# Mutating a minibinder against a DUF2524 family protein

The target, a DUF2524 family protein from Bacillaceae (possibly just one domain): MMAIYKQMDAMLSKVEETIAMARSEWEEGQKLEYYDQEEYSLLQQRINEVEDELSHLLRSTTPQQRVELERAQARLRQMQNAMILGQ

The starting binder, 93 residues long: SKLAKEAIEEFGEIIEKYGKLLDEAEEEEDFEKEAELVDEAKSELKKLGKKVKDDKEAAKELLEYAKKTKSKTKNWGLRFVILKFMKDLQSLL

In silico complex, binder last:
């Protein structure tokens, strides 16, 4: 019980960190009208890795615990979609 | 400048220290420790940023060094810490 809450907090932090890095690269690409394709590819791969980890954690949670994790999942997908559309 | 060189050296020491600690925590899959180390590294770099806040040339040199370091850094927690530090330095310029 207590360990799962710490795992959830760590996962949510990882999600926010990943989104922050992806958003920073997306914003720079918008300003320069040029996207660093290698960095974009690395960040998209990282987003997929974090989503997989988040999905594994979701299987260990109760419905009541899932709300925050599902919101984080949605935010990751929104960032991924923004990156695809920004290219 | 002398301030820039000292700040770059301190930055390198912080990155080396937390790089080793973060890699160890990742290998052990100790995610709580990873989050703690990220917060500690952010705090150390914030202190370093304050040392150059009044010297724009030193801040520019440190920022350029941080950019190079980030591109060579594979640990994602450490990349995030460097990114936040870069944003802090950019706000001074």
């Amino acid at each position: 019980m207590m360990a799962i809450y710490k795992q959830m907090d760590a996962m949510l932090s990882k999600v926010e960190e990943t989104i922050a890095m992806a958003r920073s690269e997306w914003e720079e690409g918008q300003k320069l009208e040029y996207y660093d394709q290698e960095e974009y590819s690395l960040l998209q791969q990282r987003i997929n890795e974090v989503e997989d980890e988040l999905s594994h954690l979701l299987r260990s949670t109760t419905p009541q615990q899932r709300v925050e994790l599902e919101r984080a999942q949605a935010r990751l997908r929104q960032m991924q979609n923004a990156m695809i559309l920004g290219q | 400048s002398k301030l820039a060189k000292e700040a770059i050296e301190e930055f390198g020491e912080i990155i080396e220290k937390y790089g080793k600690l973060l890699d160890e925590a990742e290998e052990e899959e100790d995610f709580e420790k990873e989050a703690e180390l990220v917060d500690e590294a952010k705090s150390e770099l914030k202190k370093l940023g304050k040392k150059v806040k009044d010297d724009k040339e030193a801040a520019k040199e440190l920022l350029e060094y941080a950019k190079k370091t980030k591109s060579k850094t594979k640990n994602w927690g450490l990349r995030f810490v460097i990114l936040k530090f870069m944003k802090d330095l950019q706000s001074l310029l």

The site is helical. It includes the target's nonpolar A10, M11, A20, M21, L42 and L43, its polar S24, and its charged K6, K14, E17, E39 and R46. The binder approaches mainly with helix 4, plus a little of helix 2. All structures and binding outcomes here are computer predictions, not measurements.

Each step mutates the running best, initially the starting binder, and is compared with it. Mutated positions always belong to the binder.

## Step 1: E32F and L83V

E32, in helix 2, rests against the target's K6, while L83, in helix 4, touches its M21 and S24. Together the mutations leave predicted binding about the same, and neither is kept.

F32 still meets K6, the shorter V83 only grazes its partners, and the binder's K70 gains a salt bridge to the target's E25. Gains and losses may cancel.

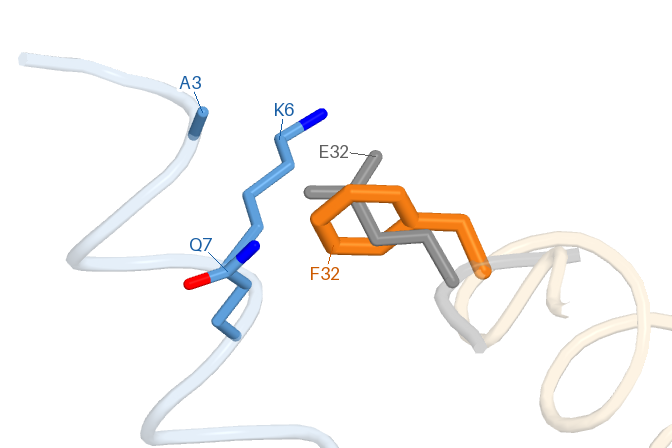
E32F near the target's A3, K6 and Q7, with the old side chain gray, the new one orange and target residues blue. Only one of the repeated predictions is pictured each time, with dashes for its possible hydrogen bonds; the text goes by what most predictions agree on, which may be fewer bonds.

## Step 2: L83I

Leucine 83, lying against the target's M21 and S24, becomes its isomer. This is predicted to weaken binding sharply, so leucine stays.

No reliable pose emerges. Isoleucine branches closer to the backbone and may fit badly, but similarly branched valine was tolerated alongside E32F, so the cause is unclear.

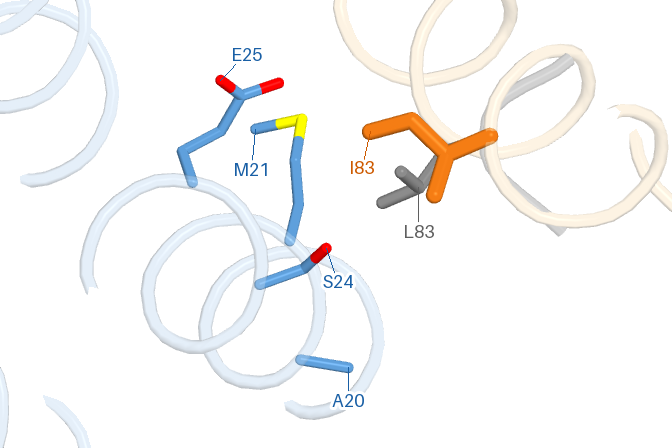
L83I beside the target's A20, M21, S24 and E25.

## Step 3: F31E

F31, in helix 2, only brushes the target's A10 and K14. Glutamate here is predicted to strengthen binding, and this becomes the running best.

E31 makes no lasting target contact, the pose shifts, and the binder's E32 leaves the target's K6. The contacts don't explain the gain, though removing an awkward ring may let the binder settle better.

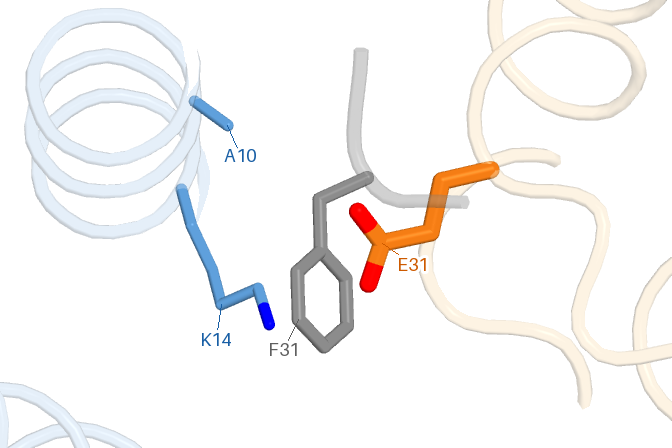
F31E with the target's A10 and K14.

## Step 4: W76F

W76, in helix 4, nestles among the target's M21, L42, L43 and R46. Predicted binding is far weaker with phenylalanine, and the mutation is dropped.

The model cannot place this binder with confidence. Tryptophan's double ring probably spans the nonpolar side chains and the arginine's stem in a way a single ring cannot.

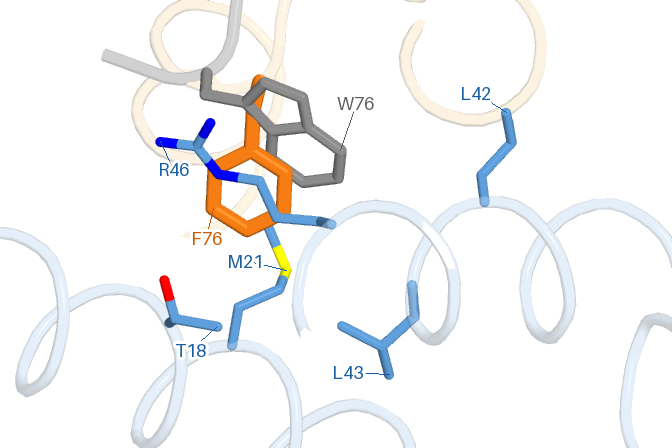
W76F among the target's T18, M21, L42, L43 and R46.

## Step 5: W76E

The same tryptophan, with the target's R46 among its neighbors, now becomes an acid. The swap is predicted to weaken binding greatly and is discarded.

There is no dependable pose. Glutamate could in principle pair with R46, but it likely loses too much packing and puts a charge against methionine and leucines.

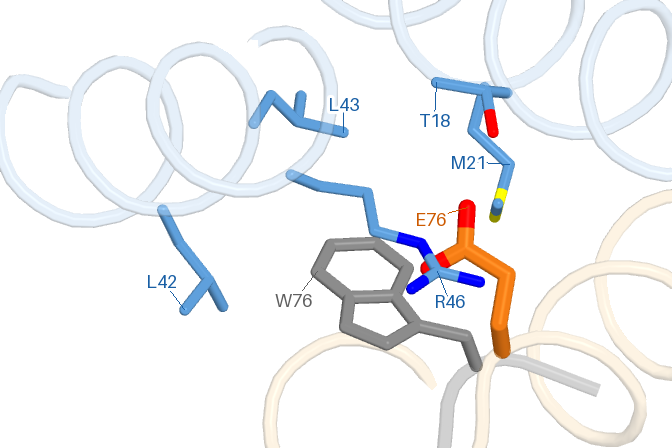
W76E laid onto the earlier design's pose, with the target's T18, M21, L42, L43 and R46.

## Step 6: W76F and F80R

Besides changing W76 in its leucine-lined patch, this step replaces F80, which sits one turn along against the target's E17 and M21. Predicted binding falls steeply, so the running best stands.

The complex has no trustworthy arrangement. W76F did that alone, so this says little about arginine.

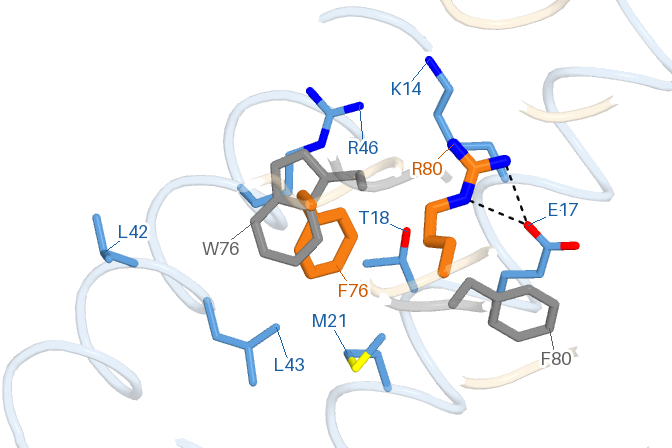
W76F and F80R near the target's K14, E17, T18, M21, L42, L43 and R46.

## Step 7: W76P

Proline replaces the ring that touches the target's M21, L42, L43 and R46. A large loss of binding is predicted, and tryptophan stays.

The binder's placement is again uncertain. Proline might disturb the backbone, but the missing bulk is probably reason enough.

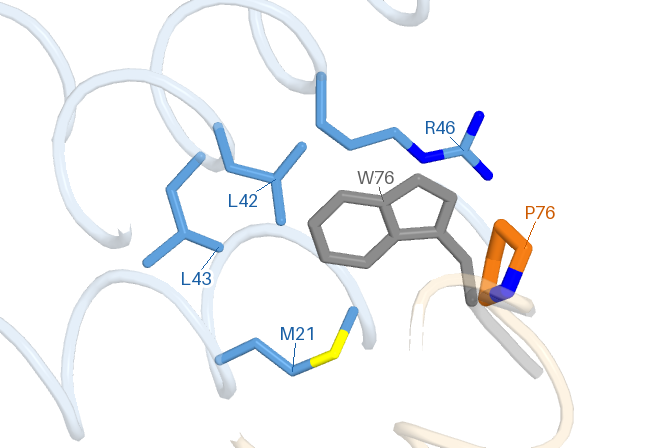
W76P laid onto the earlier design's pose, by the target's M21, L42, L43 and R46.

## Step 8: N75V and W76F

N75 is a loop residue with no persistent target contact, next to W76 and its cluster around the target's M21. The pair is predicted to weaken binding severely and is not kept.

No convincing pose appears. Valine does not rescue W76F, and its own effect is hidden.

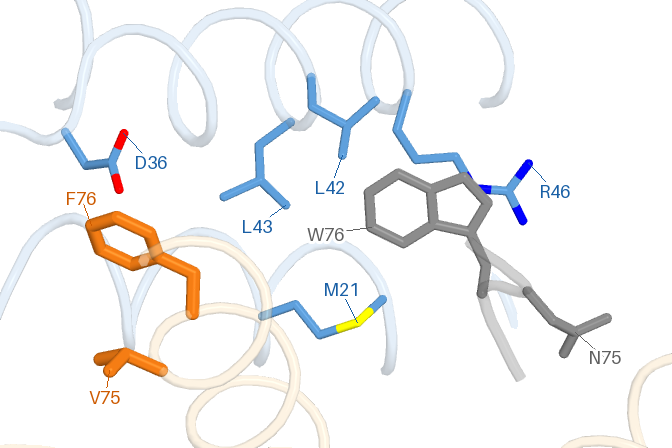
W76F and N75V laid onto the earlier design's pose, with the target's M21, D36, L42, L43 and R46.

## Step 9: N75E

Only the loop asparagine changes, and it has no regular partner on the target. Predicted binding is much weaker, so N75 remains.

The model loses confidence in the pose, which the contacts cannot explain. Asparagine may shape the turn into helix 4, or the new charge may repel the target's nearby E39.

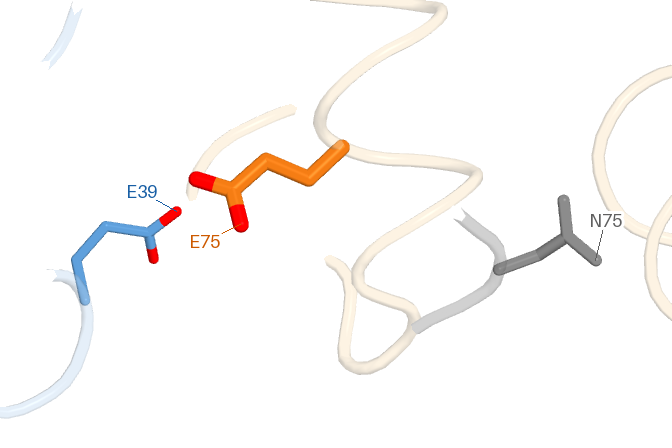
N75E laid onto the earlier design's pose, near the target's E39.

## Step 10: L83F

L83 still leans on the target's M21 and S24. Phenylalanine is predicted to strengthen binding, giving a new running best.

F83 keeps those contacts and reaches the target's A20, while the binder's K87 gains a hydrogen bond to S24. Alanine and serine are small, so they plausibly leave room that a flat ring covers better than leucine.

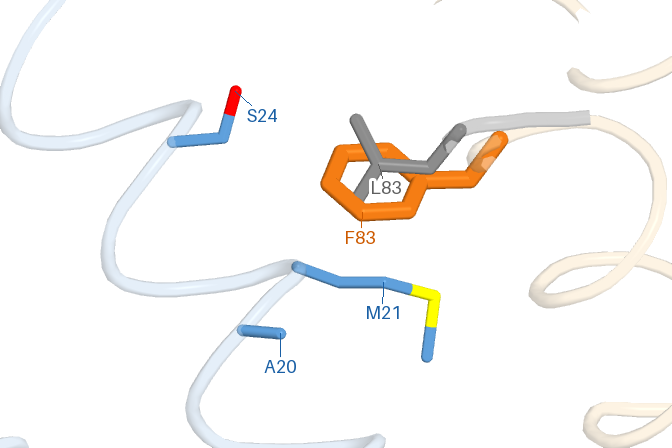
L83F against the target's A20, M21 and S24.

## Step 11: F80M

F80 lies across the target's E17 and M21. With methionine, the predicted interaction is far weaker, and the mutation is set aside.

No pose is well supported. Methionine is nonpolar too, but its flexible chain probably cannot replace a broad, rigid face.

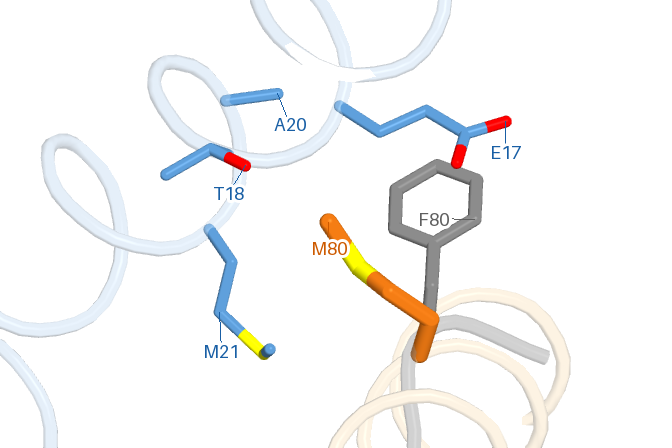
F80M by the target's E17, T18, A20 and M21.

## Step 12: F80I

Isoleucine now replaces the ring over the target's E17 and M21. It is predicted to weaken binding substantially, so F80 stays.

The docking is unreliable here too. This shorter, branched side chain suggests again that shape matters beyond hydrophobicity.

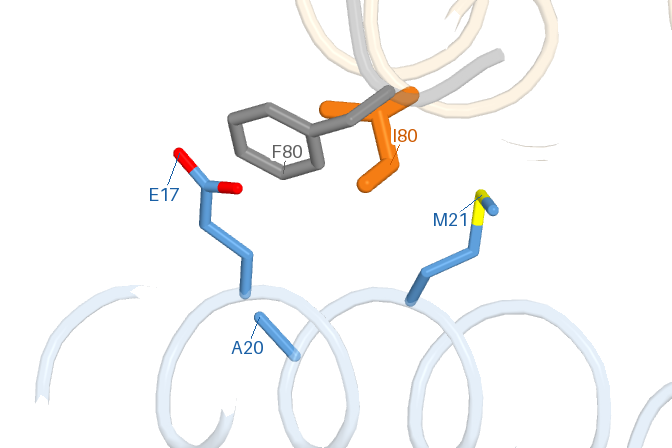
F80I by the target's E17, A20 and M21.

## Step 13: F80R

Arginine is tried alone where F80 meets the target's E17 and M21. Binding is predicted to drop heavily, and the running best is unchanged.

R80 touches the target's K14 and E17 and forms a salt bridge with E17, as does the binder's K42. However, position 80 no longer touches M21. Exposed charge pairs apparently do not repay the lost nonpolar packing.

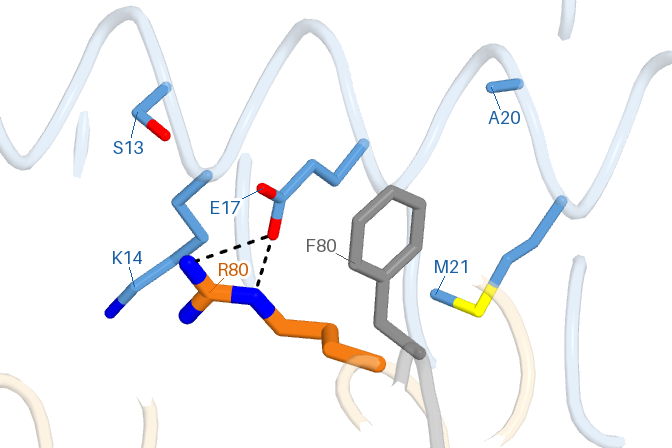
F80R with the target's S13, K14, E17, A20 and M21.

## Step 14: E31M and F85L

Neither E31 in helix 2 nor F85 in helix 4 holds a steady contact with the target. The combination is predicted to strengthen binding and becomes the running best.

M31 settles against the target's A10, M11 and K14. The binder's E32 regains the target's K6, and its A35 meets A10. Flexible methionine may follow this surface better than the original ring. L85 stays out of contact but could affect the binder's own packing, so the credit cannot be divided.

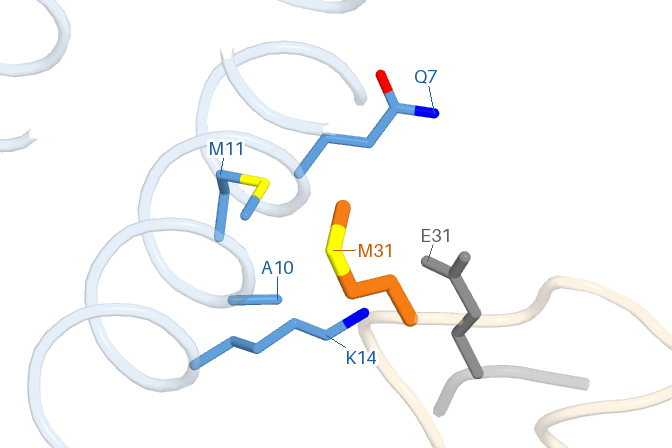
E31M near the target's Q7, A10, M11 and K14.

## Step 15: F83N

F83 covers the target's A20, M21 and S24. Asparagine is predicted to weaken binding dramatically and is not carried forward.

N83 merely skims S24, and the binder's K70 loses a salt bridge to the target's E39. A small polar amide likely leaves the nonpolar patch uncovered.

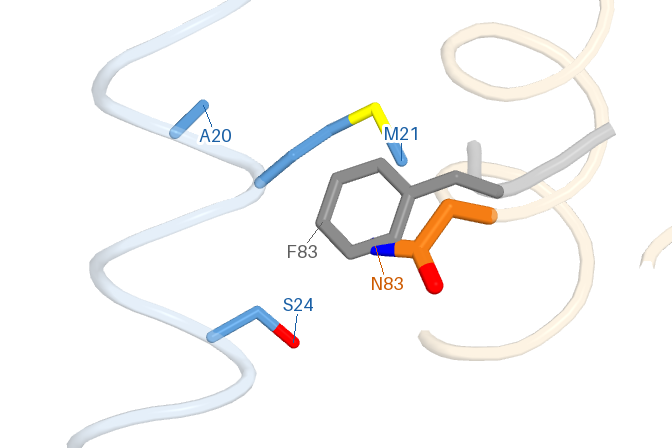
F83N beside the target's A20, M21 and S24.

## Step 16: E32H

E32 sits alongside the target's K6. Histidine makes little difference to predicted binding, so glutamate is retained.

H32 touches K6 too, as phenylalanine did. This contact seems not to depend on a negative charge.

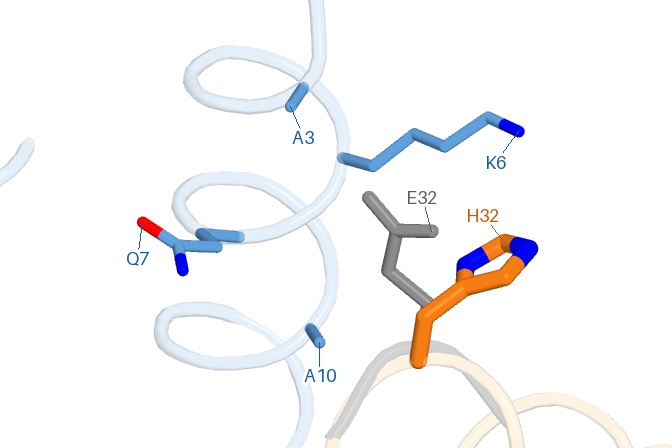
E32H near the target's A3, K6, Q7 and A10.

## Step 17: M31F and F80H

M31 contacts the target's A10, M11 and K14, and F80 its E17 and M21. Changing both is predicted to weaken binding by a wide margin, and neither mutation is kept.

The binder adopts a different pose. F31 touches A10 and K14 but misses M11, while H80 trades E17 for a hydrogen bond to the target's E25 and still meets M21. Earlier results make either mutation a plausible cause.

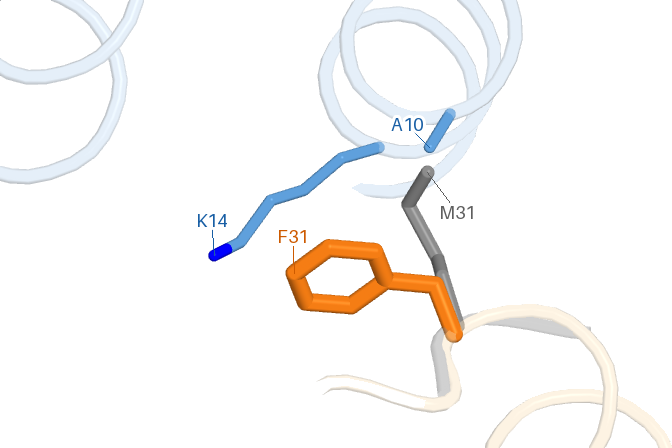
M31F near the target's A10 and K14, with the old binder laid onto the new pose.

## The final design

The best design overall comes from step 14: SKLAKEAIEEFGEIIEKYGKLLDEAEEEEDMEKEAELVDEAKSELKKLGKKVKDDKEAAKELLEYAKKTKSKTKNWGLRFVIFKLMKDLQSLL

It differs from the start by F31M (by way of glutamate), L83F and F85L. It is predicted to bind far more strongly, with a confidently modelled interface.

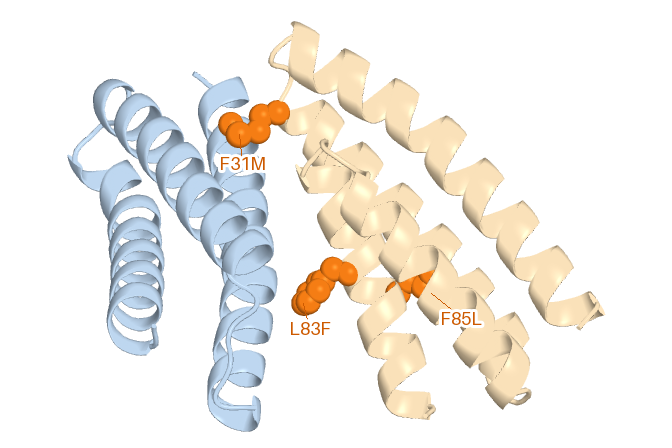
The final complex, with the target pale blue, the binder pale orange and side chains that differ from the start as orange spheres.

## What this target wants

The predictions favor three aromatic binder residues around the target's M21. Tryptophan at 76 also reaches L42, L43 and R46, phenylalanine at 80 lies over E17, and phenylalanine at 83 covers A20 and S24.

On helix 2, they favor methionine at 31 against the target's A10, M11 and K14, though it was tested only with L85. Position 32 appears tolerant. Polar contacts surround the modelled core without having been tested directly: the binder's E34 pairs with the target's K14, K70 and R79 with E39, and K87 with S24.

The predictions argue against shrinking the aromatics, trading them for charged or polar side chains even where a salt bridge results, and putting glutamate at loop position 75.